# Side-chain changes in a minibinder against a DUF3833 domain-containing protein

The site on this DUF3833 domain-containing protein from Rhodospirillales poses a problem of mixed chemistry. Its strands and loops present aromatic and aliphatic side chains among arginines and other charged groups, so a binder must cover nonpolar surface while leaving each charge either paired or in contact with water.

Target sequence: MRAMIAGLGAMLLLAGCGGGMRIDDFAAGKPELRLEQFFSGKTRAAGLFEDRFGKVRRTFVVDIVGTWDGTTLTLDEDFTYNDGEKQRRIWRLTRTGDRLWEGRADDVIGVAIGREAGNAFQFSYRINLKVGDSLWEVRFDDWMFRIDEETVLNTARVYRWGIWIGTVQLAFRRLPA

The starting design is a 63-residue minibinder that meets the site with an N-terminal loop and two helices.

Starting sequence: FELSAEEGMDILVIMLFELAIRLRRAVERLRENPGDDEAKEEIKEIIKNAKQTFKEMLELVEQ

Modelled complex:
């Protein structure tokens, strides 16, 4: 068993059983998710952060204004948390190829890399997460799925030093112009 | 998104729990094979991360 786990079998088992979603698994998914088509204009999201033991630690609403200039989608996000705290965050998402994206924001370390396929978008990035008066470097494995014309669901696992600490979950809804 | 100091403390306790589990397993591997350099390096990394976790807990408890 140890020899099999250390070989190809262990790699395949982890990829198949350990939640190893790949973006191309969703290539036939509908409705198609194109970030600039979905997020241009106004969107509202509602979400939560749940720690790894299933306790909801925060809930929040995000009001989003998206603008597309032909190359870069700018998402101006206004967070309101359940305790009344506010946060503004701006993503700048640049399309670098067919269904390929690079993202930047003030809290993002380096450049976030993203891919669309079918109804899905996957984004991998690290941020400086504010925790009280401190900053923690955390990694997000961030997934979005368009489930109908006006709705995207988002699930993102958050890791610190390779330790899964919780999951951010959001529902985005397009708003009428 | 952001966390409060209290929420951060809760997360650091979770991380210490996970680090302790990983440490027990790595120590067991080294006991079974004292020449296991991979286990030695893992133990060192776990100890480094635990030291940082305690430092962060001290920072948060003062907030």
């Amino acid at each position: 068993m140890r020899a099999m786990i250390a070989g190809l079998g262990a790699m395949l088992l982890l990829a198949g059983c350990g939640g190893g979603m790949r973006i191309d698994d969703f290539a036939a998914g509908k409705p198609e998710l194109r970030l600039e088509q979905f997020f241009s204009g106004k969107t509202r999201a509602a979400g939560l952060f749940e720690d790894r033991f299933g306790k909801v630690r925060r809930t929040f609403v995000v009001d989003i204004v998206g603008t597309w200039d032909g190359t870069t989608l700018t998402l101006d996000e206004d967070f309101t948390y359940n305790d009344g705290e506010k946060q503004r965050r701006i993503w700048r998402l640049t399309r670098t190829g067919d269904r390929l994206w690079e993202g930047r924001a003030d809290d993002v370390i380096g450049v976030a890399i993203g891919r669309e396929a079918g109804n899905a978008f996957q984004f991998s990035y690290r941020i400086n997460l504010k925790v009280g008066d401190s900053l923690w470097e955390v990694r997000f494995d961030d997934w979005m799925f368009r489930i109908d014309e006006e709705t995207v669901l988002n699930t993102a696992r958050v890791y610190r030093w390779g330790i899964w600490i919780g999951t951010v979950q959001l529902a985005f809804r397009r708003l009428p112009a | 998104f952001e966390l409060s100091a209290e929420e951060g403390m809760d997360i650091l306790v979770i991380m210490l729990f996970e680090l302790a589990i990983r440490l027990r397993r790595a120590v067991e591997r080294l006991r079974e094979n004292p020449g296991d350099d991979e286990a030695k390096e893992e133990i060192k990394e776990i100890i480094k991360n635990a030291k940082q976790t305690f430092k962060e807990m001290l920072e948060l408890v003062e907030q």

All structures and binding outcomes here come from computational predictions of the interface, and none from measurement. Each mutant is made from, and compared with, the best design so far.

## The N-terminal loop and nearby helical positions

Leu3Phe leaves predicted affinity about the same. In the binder's loop, Leu3 rests against target Phe49, Arg58, Leu129 and Val131, while its backbone hydrogen-bonds to those of Lys130 and Gly132. Phenylalanine keeps all of this except the Arg58 contact. Nearby, binder Phe1 trades target Phe140 for Phe60 and gains a backbone hydrogen bond to Gln87. The ring appears to be accommodated without benefit, and Leu3 stays.

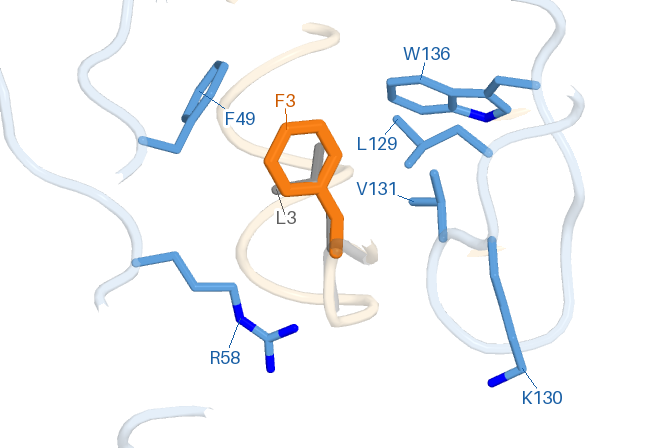
Leu3Phe, with the old side chain in gray, the new one in orange and target residues, including Phe49, Leu129 and Val131, in blue. Only one of the repeated predictions is pictured each time, with dashes for its possible hydrogen bonds; the text goes by what most predictions agree on, which may be fewer bonds.

Ser4Met/Leu12Tyr is predicted to diminish binding. Binder Ser4 only grazes target Val131 and Gly132, whereas Leu12, on the first helix, lies against target Trp136. The mutant cannot be placed reliably on the target, so its contacts are unknown and neither of the bulkier side chains can be singled out.

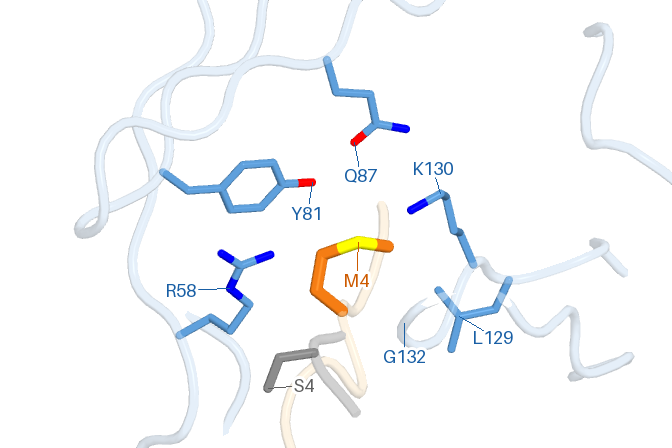
Ser4Met, laid onto the earlier design's pose, with target Arg58, Lys130 and Gly132.

With Glu2Lys, computed binding is essentially unchanged. Both loop residues make backbone hydrogen bonds to target Arg58 and Tyr81 and touch Gln87 and Lys130. Lysine adds packing against Tyr81 and Glu85, a salt bridge to Glu85 and a hydrogen bond to the Lys86 backbone. These polar gains may do little more than replace interactions with water, and the change is not kept.

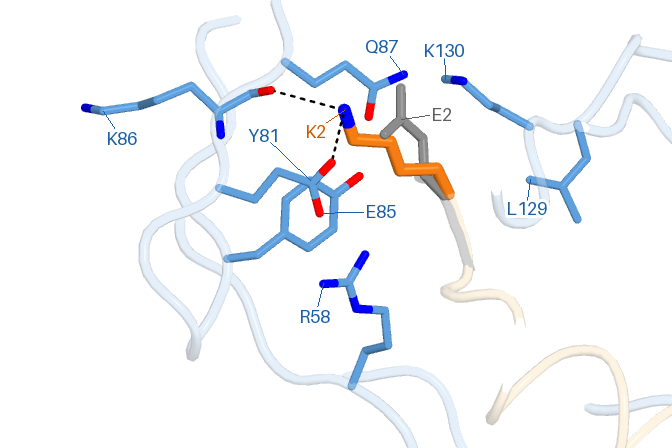
Glu2Lys among target Tyr81, Glu85, Lys86 and Gln87.

The Leu3Gly/Glu56Asp mutant is expected to be a much weaker binder. It has no dependable bound model, but glycine removes the side chain that meets target Phe49, Leu129 and Val131, and aspartate shortens the second-helix acid that pairs with target Arg160. Lost packing, a more flexible loop or a stretched salt bridge could each contribute.

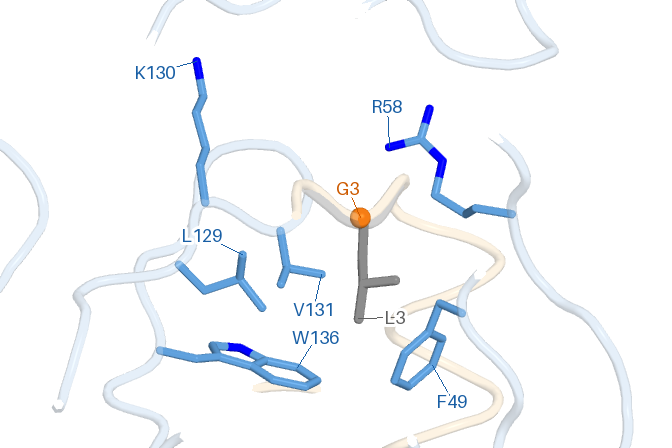
Leu3Gly beside target Phe49, Leu129 and Val131.

Leu3Tyr/Glu7Arg/Leu12Met sharply decreases predicted affinity. Glu7, on the binder's first helix, forms a salt bridge with target Arg58, so an arginine there would plausibly be repelled. Tyrosine also brings a hydroxyl to the largely nonpolar surroundings of binder Leu3, and methionine replaces the leucine on target Trp136. The mutant's placement is uncertain, and these effects cannot be separated.

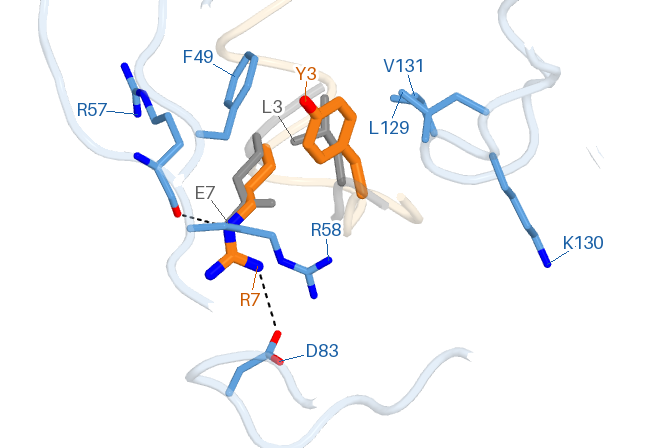
Leu3Tyr and Glu7Arg with target Phe49, Arg57, Arg58 and Val131.

The Ile11Phe mutant is predicted to bind more weakly. Ile11 projects from the first helix onto target Trp136 and Ile165. No trustworthy arrangement emerges for the phenylalanine version, but a reasonable inference is that this space suits a compact, branched side chain better than a broad, rigid ring.

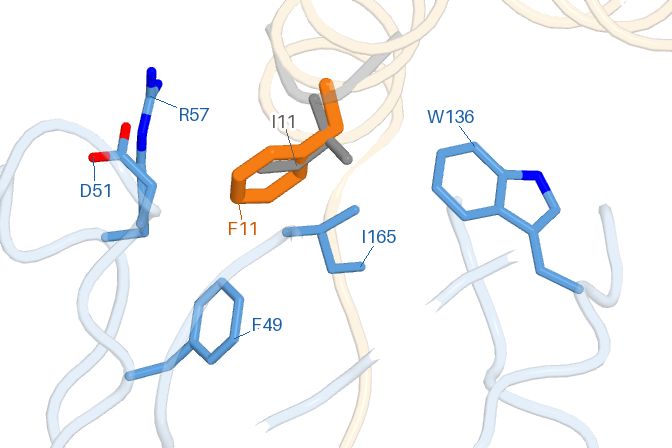
Ile11Phe near target Phe49, Trp136 and Ile165.

For Leu3Pro/Glu18Asp/Gln52Tyr, computed binding goes down. Proline lacks an amide hydrogen and could disturb the backbone pairing of binder position 3 with target Lys130 and Gly132. Aspartate may not reach target Arg52 as Glu18 does, and tyrosine enlarges a second-helix residue that adjoins target Trp161. The modelled complex is too uncertain to distinguish these possibilities.

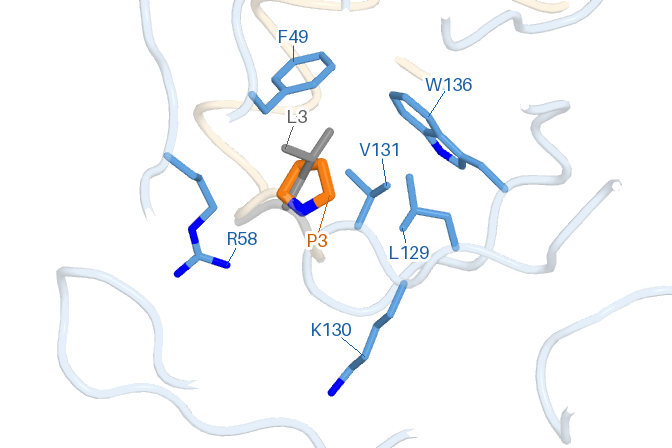
Leu3Pro alongside target Leu129, Lys130 and Val131.

Leu12Lys is predicted to diminish binding greatly. The leucine covers part of target Trp136, and without it the binder finds no well-defined position. Because this change is made alone, it shows that position 12 matters, probably because a charged, flexible side chain is a poor substitute for nonpolar cover on the indole. The starting design remains the best design so far.

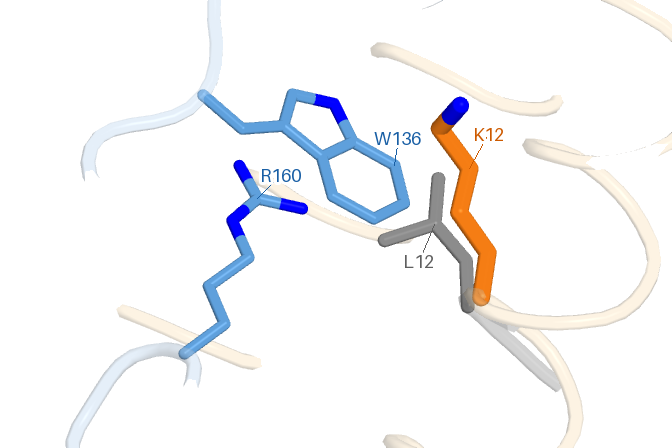
Leu12Lys with target Trp136 and Arg160.

## The first helix and the N-terminal pocket

Met15Leu increases predicted affinity and is carried forward. Met15, on the first helix, contacts target Arg160, Trp161, Ile163 and Ile165. Leucine retains all but Trp161 in this model, and binder Arg22 now reaches target Ile163. The shorter, less flexible side chain may let the helix settle more closely against the target's isoleucines.

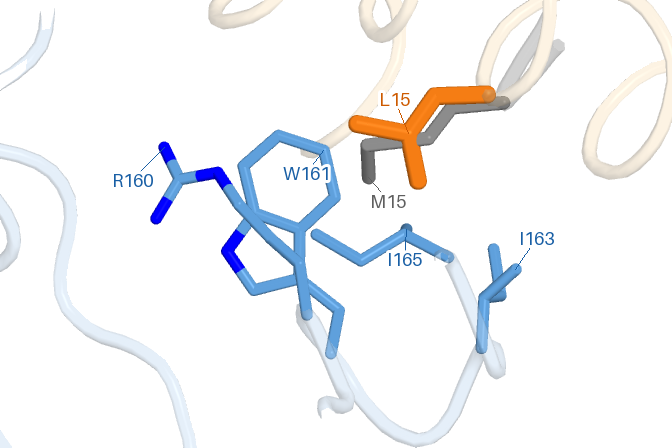
Met15Leu facing target Arg160, Trp161, Ile163 and Ile165.

Phe1Trp is expected to give a weaker binder. In the best design so far, Phe1 occupies a pocket lined by target Phe49, Phe60, Leu129, Phe140 and Val168. Tryptophan exchanges Phe60 and Val168 for Tyr81 and Val158 and makes a backbone hydrogen bond to Gln87. The larger ring seems to sit differently, with new contacts that do not repay those it gives up.

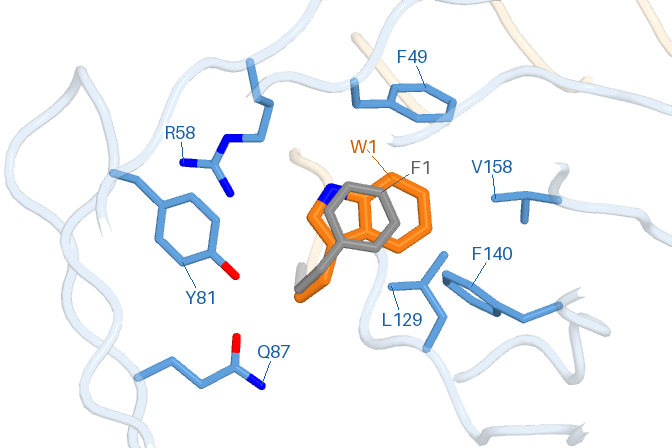
Phe1Trp among target Phe49, Tyr81, Leu129, Phe140 and Val158.

## The two helices and the loop's polar surroundings

The Glu18Gln/Asn49Tyr mutant is predicted to bind more tightly, and both changes are kept. On the first helix, Gln18 replaces the salt bridge to target Arg52 with a hydrogen bond and packing, while staying against Ile163. On the second, Tyr49 meets target Trp161 as asparagine does, but offers an aromatic surface. Either change could be responsible, and the salt bridge is evidently dispensable in this combination.

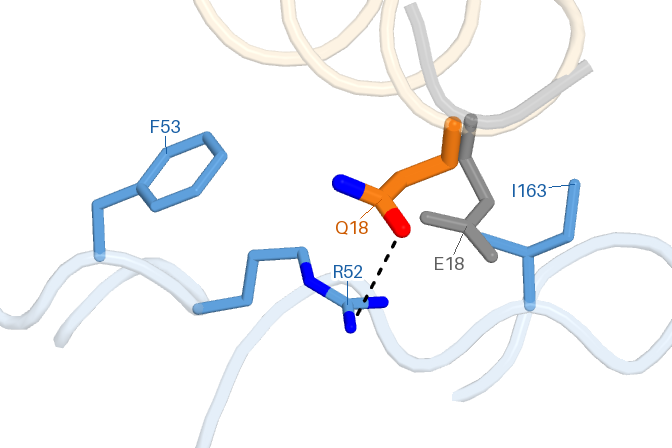
Glu18Gln next to target Arg52, Phe53 and Ile163.

With Glu2Ile/Glu42Gln/Glu45Thr, computed binding goes up, making this the best design so far. Binder Ile2 preserves the backbone hydrogen bonds to target Arg58 and Tyr81 and adds packing against Tyr81 and Glu85. Positions 42 and 45, on the second helix, have no lasting contact with the target before or after. Lysine at position 2 gains similar packing without a predicted benefit, so those contacts alone are an incomplete explanation. Isoleucine's branched, nonpolar shape or the removal of the distant acids may matter.

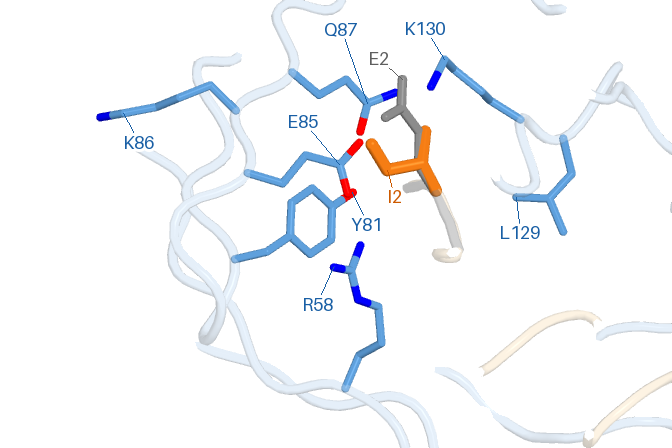
Glu2Ile with target Tyr81, Glu85, Gln87 and Lys130.

Ile2Val/Glu56His/Glu59Lys brings a large decrease in predicted affinity. Valine keeps the backbone hydrogen bonds but no longer reaches target Glu85. His56 loses the salt bridge to target Arg160 and only brushes that residue and Trp136. Binder position 59 remains at the fringe of target Ser134, while binder Gln63 loses its hydrogen bond to that serine. The broken salt bridge is a plausible cause, although no mutant isolates it.

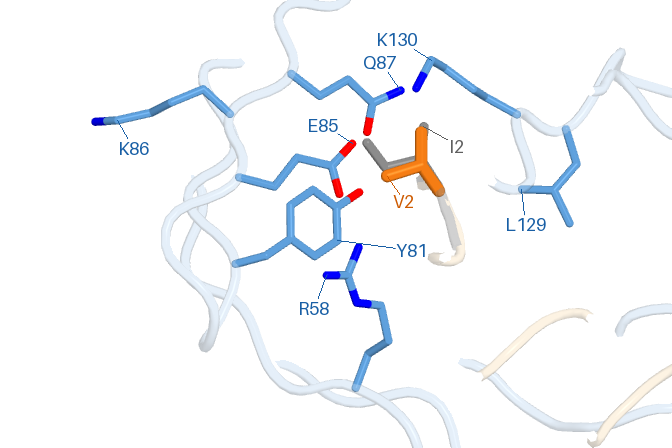
Ile2Val beside target Tyr81, Glu85 and Gln87.

Thr53Ala is predicted to boost binding and is retained. Threonine at this second-helix position scarcely meets target Trp161, whereas alanine sits against it, and binder Leu19 joins in from the first helix. A smaller side chain apparently lets the indole nestle between the helices. The hydrogen bond from binder Gln63 to target Ser134 disappears here too, which suggests that it contributes little.

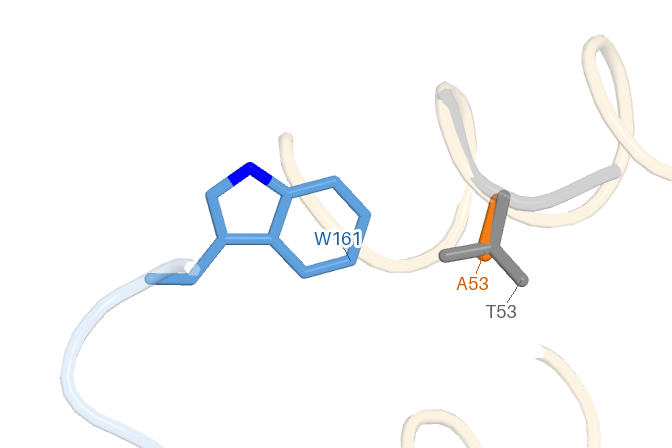
Thr53Ala and target Trp161.

The Leu12Met/Leu15Phe/Ala53Ser mutant is predicted to bind far more weakly. Met12 still touches target Trp136, and Phe15 has the same partners as Leu15, which in this background include target Trp161. However, Ser53 makes only glancing contact with Trp161 and binder Leu19 loses it, while the Gln63 bond to target Ser134 returns. Serine thus resembles threonine, hinting that a hydroxyl is unwelcome here, though the bulk of Phe15 or the flexibility of Met12 may share the blame.

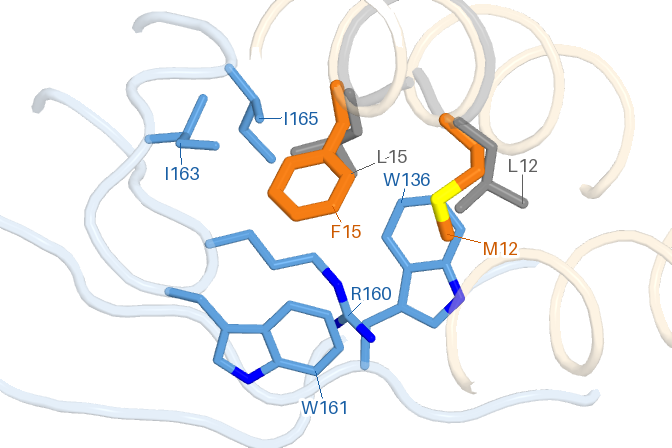
Leu15Phe and Leu12Met with target Trp136, Trp161, Ile163 and Ile165.

## The N-terminal pocket and the edges of the interface

Ile2Leu lowers predicted affinity. Although the two residues are isomers, the modelled loop rearranges. Leu2 takes over target Phe49, Leu129 and Val168 from binder Phe1, which moves against target Gln87 and makes backbone hydrogen bonds to Arg58 and Glu85. Leucine appears to compete for the pocket and to fill it less well than the ring it displaces.

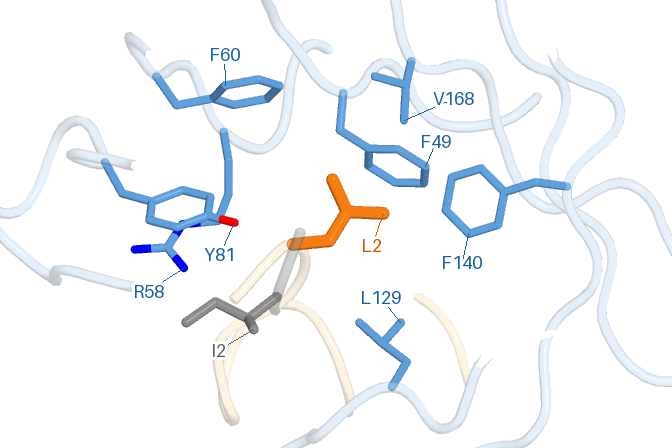
Ile2Leu among target Phe49, Tyr81, Leu129 and Val168.

Phe1Trp/Leu15Met/Tyr49Leu is expected to yield a much weaker binder. Trp1 again gives up target Phe60 and Val168, this time for Phe140 and Val158. Met15 and Leu49 keep their predecessors' partners, but binder Leu19 leaves target Trp161 and binder Arg22 leaves target Ile163. The result agrees with the single-change comparisons at positions 1 and 15, while the part played by Leu49 is unresolved.

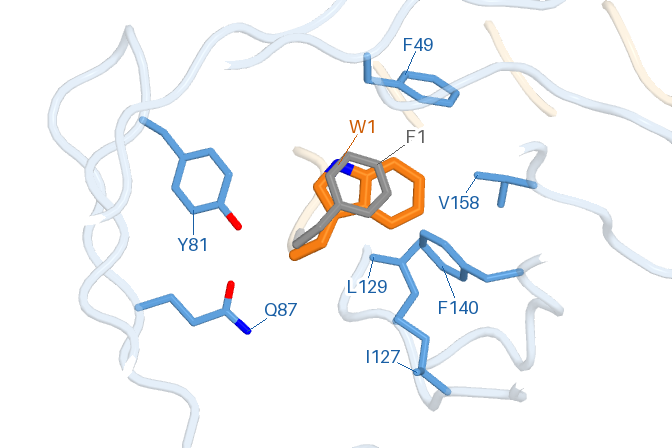
Phe1Trp with target Phe49, Leu129, Phe140 and Val158.

For Glu7Thr/Arg22Asn, computed binding goes down. Thr7 touches target Arg57 in place of the salt bridge to Arg58. Farther along the first helix, Asn22 loses both the hydrogen bond to the target Gly162 backbone and the contact with Ile163. The loop also shifts, with binder Phe1 leaving target Phe49 and Val168 and taking over the Arg58 hydrogen bond from Ile2. Both longer side chains may help hold the binder in place, but their shares are unknown, and neither change is kept.

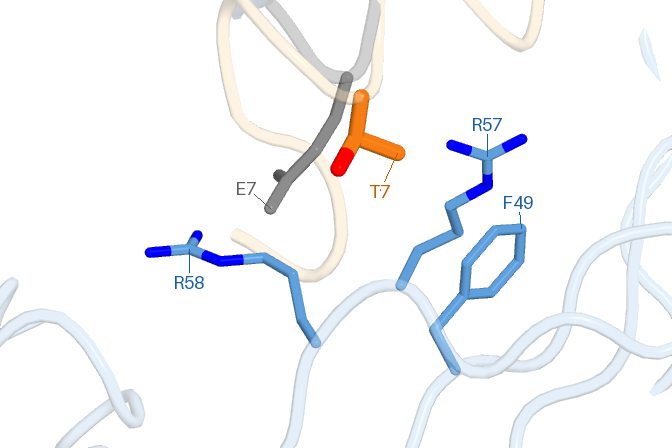
Glu7Thr near target Phe49, Arg57 and Arg58.

## The interface as a whole

The best design overall carries Glu2Ile/Met15Leu/Glu18Gln/Glu42Gln/Glu45Thr/Asn49Tyr/Thr53Ala. It is predicted to bind far more tightly than the starting design, and its interface is modelled with confidence.

Final sequence: FILSAEEGMDILVILLFQLAIRLRRAVERLRENPGDDEAKEQIKTIIKYAKQAFKEMLELVEQ

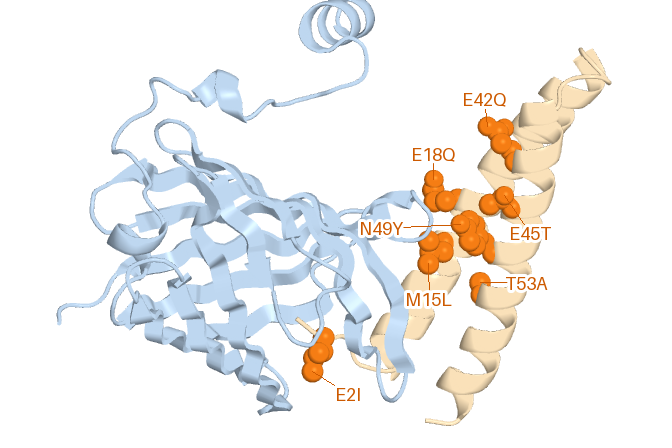
The final complex, with the target in pale blue, the binder in pale orange and side chains that differ from the start as orange spheres.

The predictions favor an N-terminal loop that puts binder Phe1 into the pocket formed by target Phe49, Phe60, Leu129 and Val168. Ile2 lies outside that pocket, position 3 takes leucine or phenylalanine, and the loop backbone hydrogen-bonds to the target. On the first helix, they favor medium-sized aliphatic residues, Ile11, Leu12 and Leu15, over the surface formed by target Trp136, Ile163 and Ile165. Target Trp161 is best served by a small, nonpolar Ala53, with binder Leu19, Tyr49 and Gln52 around it.

At the edges, the favored design pairs binder Glu7, Asp10 and Glu56 with target Arg58, Arg57 and Arg160, respectively, offers neutral Gln18 to target Arg52, and extends Arg22 to the target Gly162 backbone. These preferences are less certain, since they rest on combined changes or, for Asp10, on modelled contacts alone. The predictions argue against tryptophan at position 1, leucine at 2, phenylalanine at 11 and lysine at 12. They also disfavor threonine at 53 and, more tentatively, serine there, glycine or proline at 3, and loss of the glutamates at 7 and 56.